# Substitutions in a minibinder against a CopG family regulator

The target was a CopG family transcriptional regulator from Nocardiaceae.

Target sequence: MSAEVVQLSSNGEEKSSGAAELGHDDTIVPSTVHLAVGVAHGLAQESKRTGRTHGEVVITAIEDVHSDLESLLFPGGKIGGSLFRARGVGGKPSEGKAEKKGVTVGLYADDWVIIDQLKDQFKARSRSHLIGTALKAHLGLDATTQTESD

Starting binder sequence: SINPENMTEEEFLAVMREAIELEKKNDPEFAEMLEKILKILEKDPYNEKAYQELDKVEVEWWRRYLRYKEQQ

All structures and binding outcomes here were predicted by computation, and none was measured.

## 1. V59E

The starting design served as the first parent. Its Val59, in helix 3, rested against target Val29 and Ala109. With V59E, predicted binding got far worse, and the variant was dropped. No reliable bound arrangement emerged, probably because a charged carboxylate is costly to bury against two nonpolar side chains.

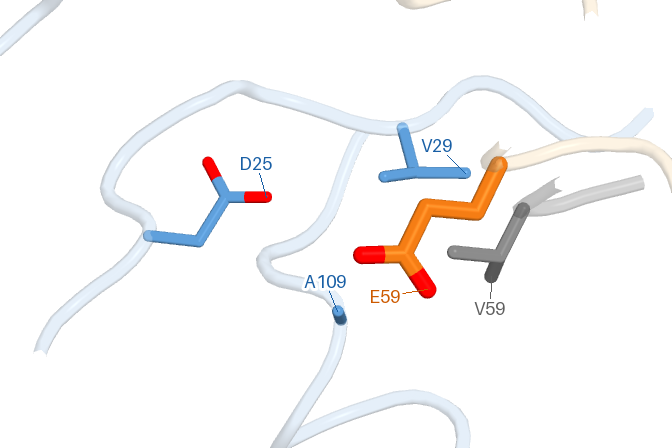
V59E near target Asp25, Val29 and Ala109, with the old side chain gray, the new one orange and target residues blue. In every panel, a dashed line is a polar contact in that particular model; the text counts only contacts that most of the models share.

## 2. E58Y, L66K, R67K

In binder helix 3, Glu58 lay against target Ser31, Leu66 grazed target Thr27, and Arg67 had no regular partner. For the E58Y, L66K and R67K variant, the predicted strength of binding shrank sharply. The complex could not be modelled with confidence, so the loss could not be traced to any one substitution.

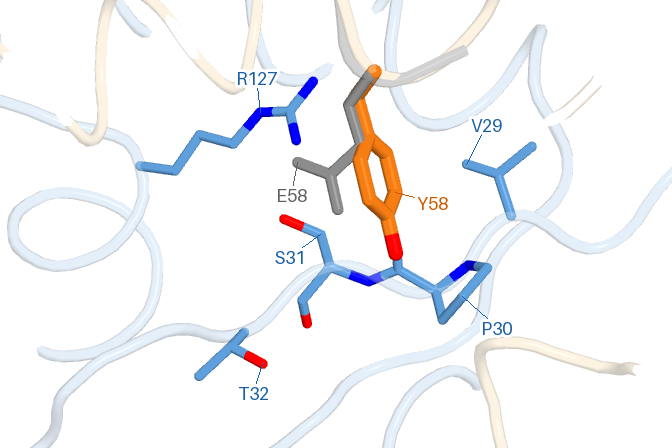
E58Y, with the variant laid onto the parent's pose, near target Ser31 and Arg127.

## 3. M7L

Met7, in the binder's N-terminal loop, touched target Pro30 and Thr104 and made a backbone hydrogen bond to the latter. M7L rendered the binder far less potent in the prediction. Leucine kept the contact with target Pro30 but lost both links to Thr104. Although similarly hydrophobic, its shorter, branched side chain apparently could not span the same surface.

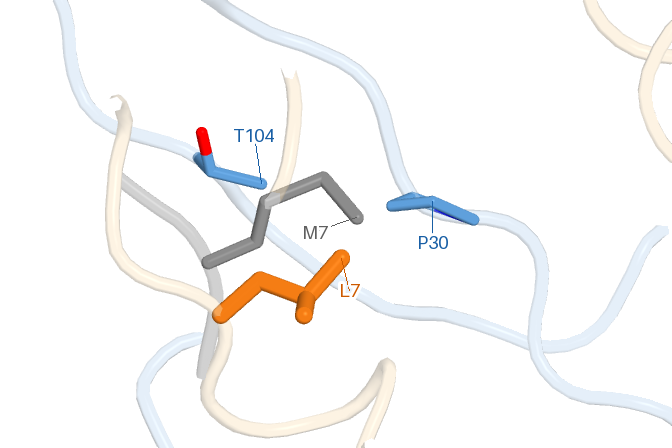
M7L beside target Pro30 and Thr104.

## 4. V59M, E70K

V59M lengthened the binder side chain facing target Val29 and Ala109, while E70K reversed a helix 3 charge that had no stable target contact. The modelled interaction lost strength against the parent. Binder Met59 reached target Ala109 and Val113 but left Val29. Binder Asp55 gained a hydrogen bond to target Ser31, while binder Glu58 lost its contact there and Glu9 lost its bond to target His34. The extra bulk may have shifted the binder, though E70K could also have contributed.

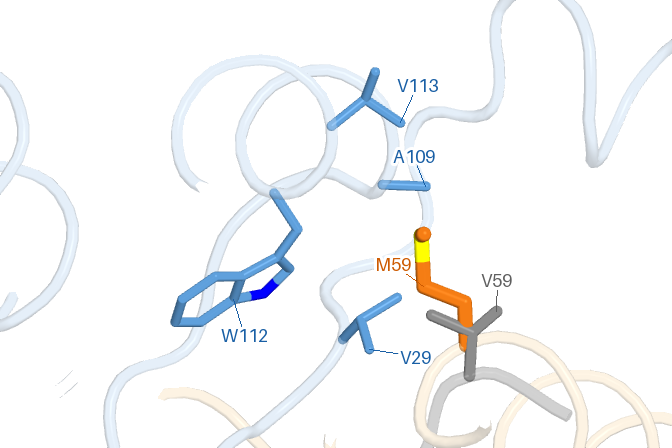
V59M among target Val29, Ala109, Trp112 and Val113.

## 5. P4Y, D55E, E70H

Binder Pro4, in the N-terminal loop, sat against target Ile28 and Pro30. In helix 3, Asp55 formed a salt bridge with target Arg127, close to the like charge of target Asp116, and Glu70 had no partner. Grafting P4Y, D55E and E70H onto the parent loosened its predicted grip. Binder Glu55 reproduced the aspartate's contacts, but Tyr4 touched only target Pro30, and neighbouring Glu5 also let go of target Ile28. Poorer seating of the loop was one plausible cause.

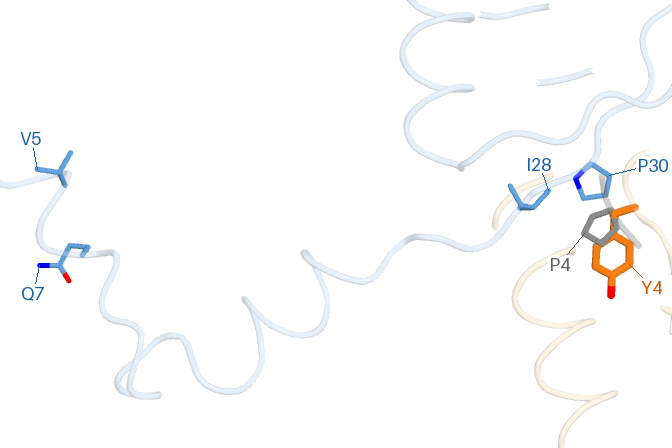
P4Y near target Val5, Gln7, Ile28 and Pro30.

## 6. E48W, R67Y

Two charged residues in binder helix 3 became aromatic: Glu48, which formed a salt bridge with target Arg125, and Arg67, which made no lasting contact. With E48W and R67Y, computed binding got worse. Binder Trp48 lay against target His34 and no longer met Arg125. The new contact may not have repaid the lost charge pair, although the substitutions were not separated.

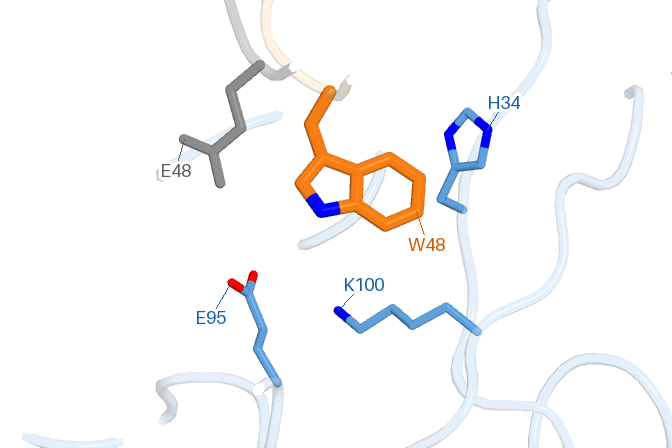
E48W, with the parent laid onto the new pose, near target His34, Glu95 and Lys100.

## 7. E9M, E58K

Binder Glu9, in helix 1, touched target Thr32 and Gly102 and hydrogen-bonded to His34, while binder Glu58 met target Ser31. For the E9M and E58K variant, the expected strength of binding fell steeply, and no dependable placement was found. Either substitution could have been responsible: methionine lacks the carboxylate that accepts a hydrogen bond, and lysine would bring positive charge near target Arg127.

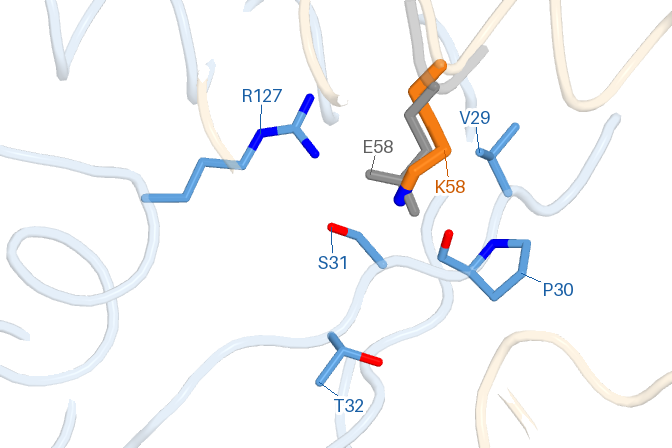
E58K, with the variant laid onto the parent's pose, near target Ser31 and Arg127.

## 8. V59P, R63K

Binder Val59 covered target Val29 and Ala109, and Arg63, one helical turn along, formed a salt bridge with target Asp25. V59P with R63K rendered the binder less potent in the model. Binder Lys63 kept the bridge and added contact with target Thr27, whereas Pro59 only skimmed the valine's former partners. Proline seemed the likelier liability, since it filled the site poorly and tends to disrupt helices.

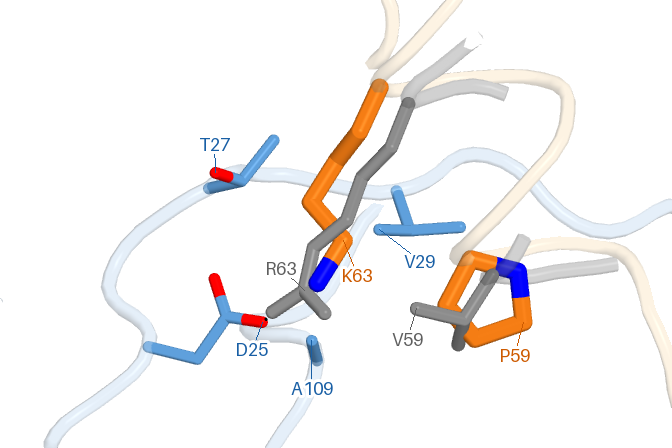
R63K and V59P with target Asp25, Thr27, Val29 and Ala109.

## 9. M16L, R63K

The parent was still the starting design. R63K, at the salt bridge to target Asp25, was now paired with M16L, at a helix 1 position with no consistent target contact. The predicted interaction gained strength, and this variant became the parent. Binder Lys63 again engaged target Asp25 and Thr27, Asp55 gained a hydrogen bond to target Ser31, and Leu16 stayed out of the interface. The benefit could have come from the lysine, from altered packing within the binder, or from both.

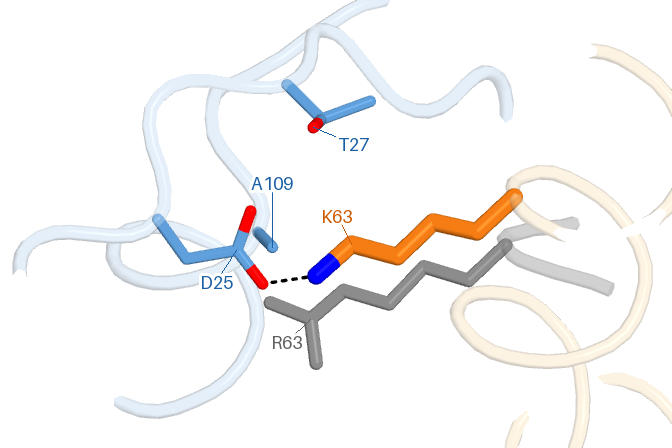
R63K near target Asp25, Thr27 and Ala109.

## 10. M7L

In the new parent, binder Met7 still spanned target Pro30 and Thr104. Grafting M7L onto it greatly loosened the modelled grip. This time leucine held target Thr104, including the backbone hydrogen bond, but lost Pro30. In both backgrounds it served only one of the two partners, suggesting that methionine's reach and flexibility mattered.

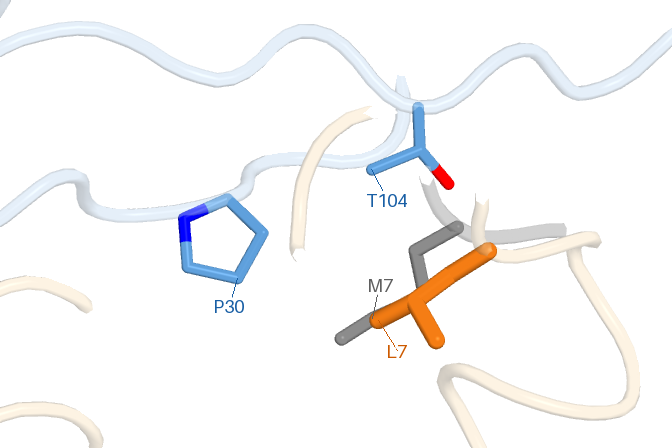
M7L with target Pro30 and Thr104.

## 11. E58Y

Binder Glu58, which rested against target Ser31, was changed on its own. With E58Y, predicted binding got much worse, and the binder could not be placed reliably. This substitution was therefore damaging without its companions from variant 2. A bulky, neutral ring probably fitted poorly beside target Ser31 and the positive Arg127.

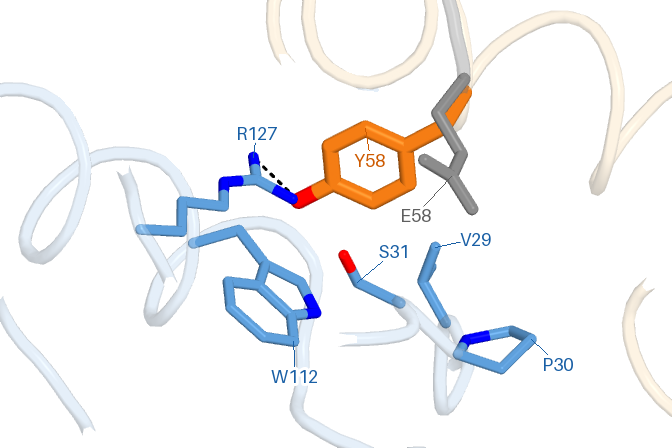
E58Y among target Val29, Ser31, Trp112 and Arg127.

## 12. M7S, E48K

Binder Met7 lay across target Pro30 and Thr104, while Glu48 in this parent only brushed target Arg125 and Ser126. For the M7S and E48K variant, the computed strength of binding shrank drastically, leaving no trustworthy model of the complex. Serine was presumably too small to replace methionine, and lysine may have been repelled by target Arg125, but their shares remained unknown.

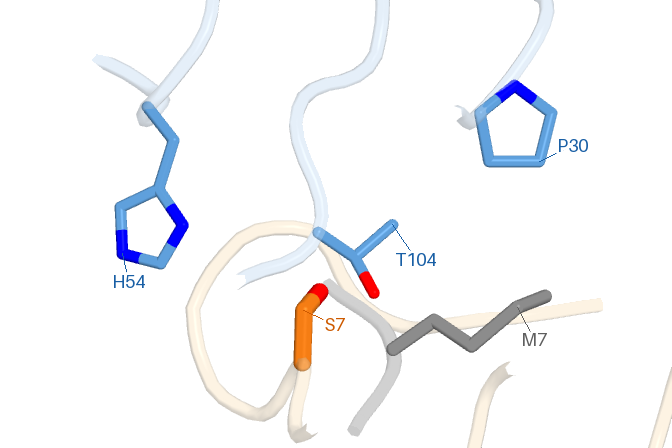
M7S near target Pro30, His54 and Thr104.

## 13. F12Q, E48F

Binder Phe12, in helix 1, covered target Pro30 and Thr32, and Glu48 lightly touched target Arg125 and Ser126. F12Q with E48F rendered the binder less potent in the prediction. Binder Gln12 met target Pro30 and Ser31 and hydrogen-bonded to Thr32, while Phe48 settled against target Arg125 and Ser126. Binder Glu58 gained a hydrogen bond to target Ser31 and a salt bridge to Arg127, but binder Glu9 lost its bond to target His34. The added polar contacts may not have offset that loss and the removal of a hydrophobic ring from helix 1.

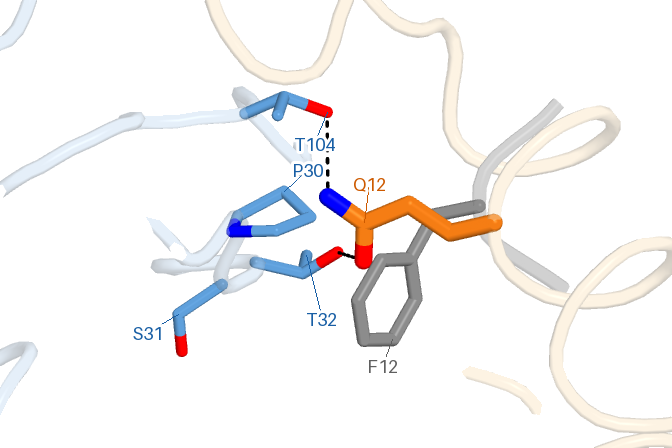
F12Q beside target Pro30, Ser31, Thr32 and Thr104.

## 14. Y51W, D55N, E58D

Along binder helix 3, Tyr51 lay on target Thr32 and His34, Asp55 bonded to target Ser31 and Arg127, and Glu58 touched target Ser31. With Y51W, D55N and E58D, the modelled interaction gained strength over the parent, and all three were carried forward.

Binder Trp51 kept the tyrosine's partners. Asn55 retained the hydrogen bond to target Ser31 and traded the salt bridge with Arg127 for a backbone hydrogen bond. Binder Asp58 took over that bridge and also bonded to target Ser31, while binder Gln52 gained contact with target Ser126. A broader ring, a better placed carboxylate or less repulsion from target Asp116 could each have helped.

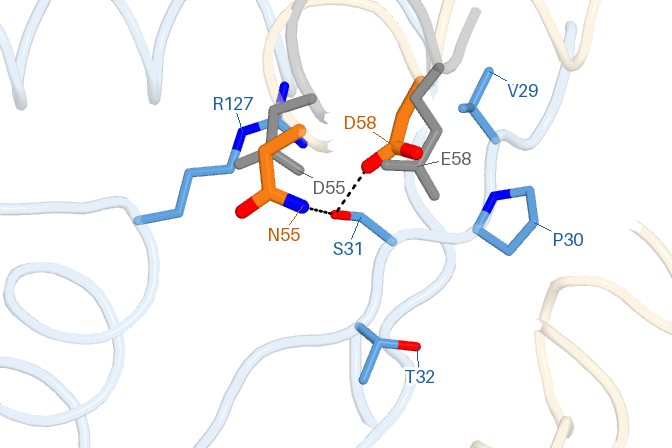
E58D and D55N near target Ser31, Thr32 and Arg127.

## 15. E9A, D58S, V59M

Binder Glu9 engaged target Thr32 and His34, Asp58 held target Ser31 and Arg127, and Val59 nestled among target Val29, Ala109 and Trp112. Grafting E9A, D58S and V59M onto the parent severely loosened its predicted grip. Binder Ala9 and Ser58 made only glancing contacts, Met59 lacked the contact with target Trp112, and Phe12 parted from target Ser31. Removing polar anchors on both helices probably contributed, though no substitution was isolated.

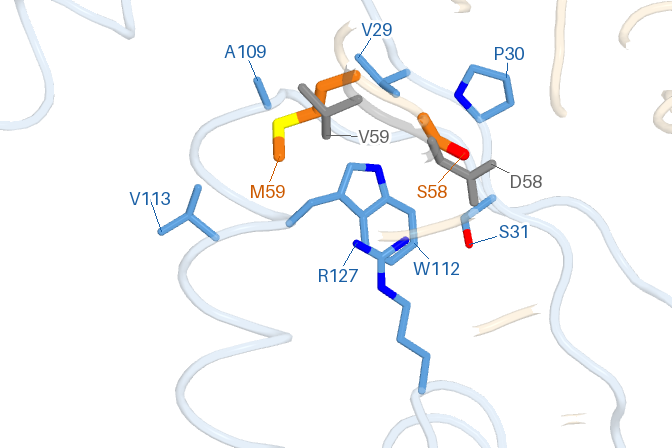
V59M and D58S among target Val29, Ser31, Ala109, Trp112 and Arg127.

## 16. L66A

Binder Leu66, late in helix 3, made only marginal contact with target Thr27. With L66A, expected binding got far worse. Alanine still grazed that residue, and the only contact lost was between binder Gln52 and target Ser126. The contacts did not explain so large an effect.

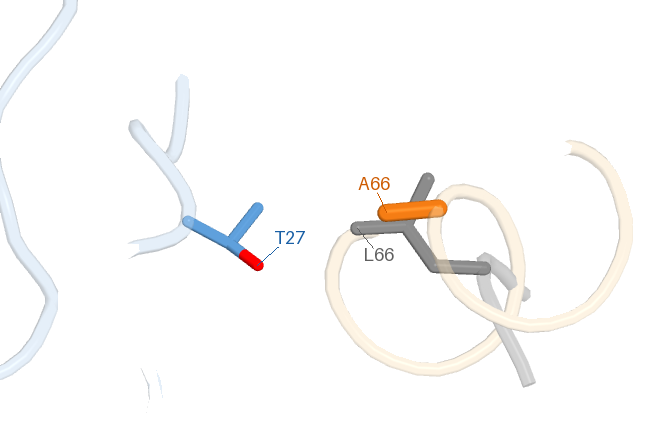
L66A beside target Thr27.

## 17. P4Y, Q52N, N55Q

Binder Pro4 rested on target Ile28 and Pro30, Gln52 bonded to the backbone of target Arg125 and touched Ser126, and binder Asn55 linked target Ser31 and Arg127. For the P4Y, Q52N and N55Q variant, the predicted strength of binding persisted at about the same level, and the parent was retained.

Binder Tyr4 added a hydrogen bond to the backbone of target Ile28, and Asn52 kept the glutamine's contacts. Gln55 exchanged the asparagine's hydrogen bonds for one to the backbone of target Thr32. Elsewhere in the binder, Glu5 and Glu48 gained hydrogen bonds, while Glu5, Met7 and Phe12 lost some packing. Gains and losses may have cancelled.

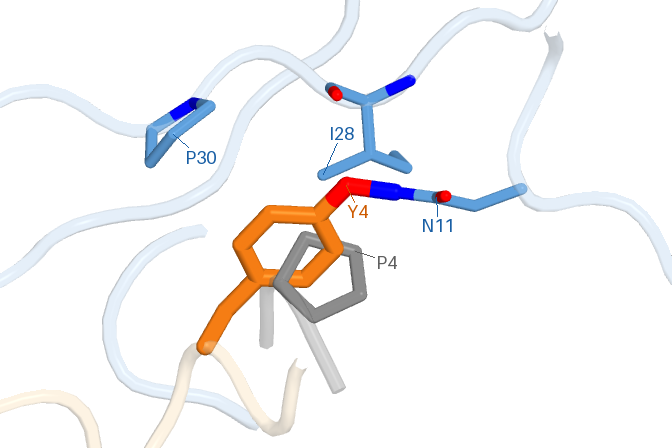
P4Y near target Asn11, Ile28 and Pro30.

## 18. Q52N

Binder Gln52, which engaged target Ser126 and the backbone of Arg125, was shortened on its own. Q52N rendered the binder more potent in the prediction and was kept. Asn52 preserved those contacts, binder Glu48 gained a hydrogen bond and packing with target Ser126, and binder Glu9 settled against target His34. Binder Phe12, Asn55 and Asp58 each lost an interaction with target Ser31. The shorter amide may have drawn the start of helix 3 toward the target loop. In variant 17, P4Y and N55Q together had apparently masked this benefit.

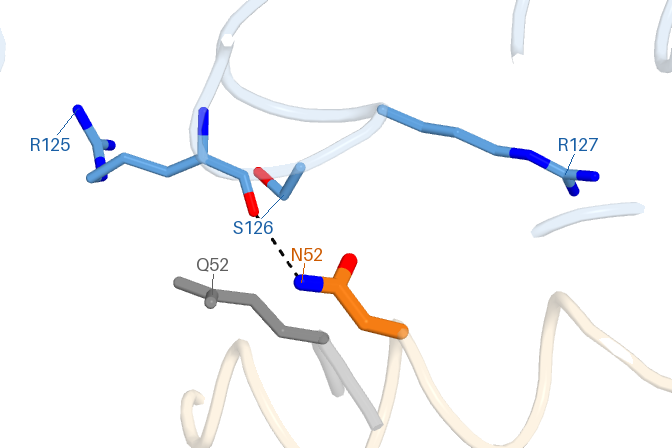
Q52N beside target Arg125, Ser126 and Arg127.

## The resulting design and the target's preferences

Variant 18 was the best design overall, carrying M16L, Y51W, Q52N, D55N, E58D and R63K. Its interface was modelled with confidence, and its predicted binding was far better than that of the starting design.

Final binder sequence: SINPENMTEEEFLAVLREAIELEKKNDPEFAEMLEKILKILEKDPYNEKAWNELNKVDVEWWKRYLRYKEQQ

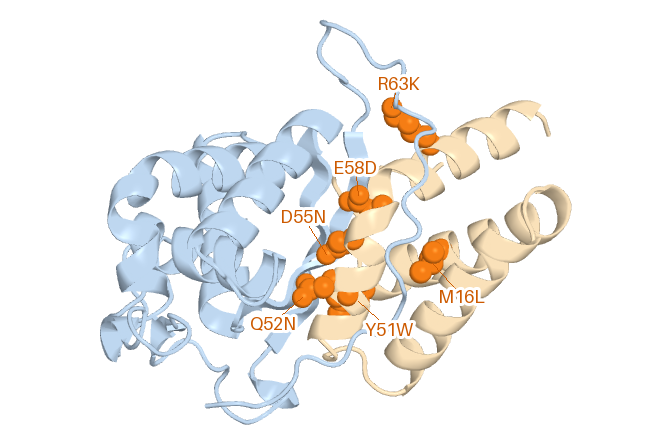
The final complex, with the target pale blue, the binder pale orange and side chains that differ from the start as orange spheres.

The predictions favored close nonpolar packing along the target strand from Ile28 to His34, supplied by binder Pro4, Met7, Phe12, Trp51, Val59 and Trp62, the last of which was never varied. Position 7 did best with a long, flexible side chain reaching both target Pro30 and Thr104, and position 59 with a compact hydrophobic one against target Val29 and Ala109.

Around this core, they favored short polar side chains facing target Arg125 to Arg127: asparagine at binder positions 52 and 55 and aspartate at 58, although only Q52N was shown to help alone. The best design also paired binder Glu9 with target His34, Glu48 with target Arg125, and Lys63 with target Asp25.

The clearest things to avoid in the binder, by these predictions, were leucine at 7, tyrosine at 58, glutamate at 59 and alanine at 66. Combined substitutions also argued, less directly, against removing the acids at 9, 48 and 58 or the ring at 12, and against methionine or proline at 59.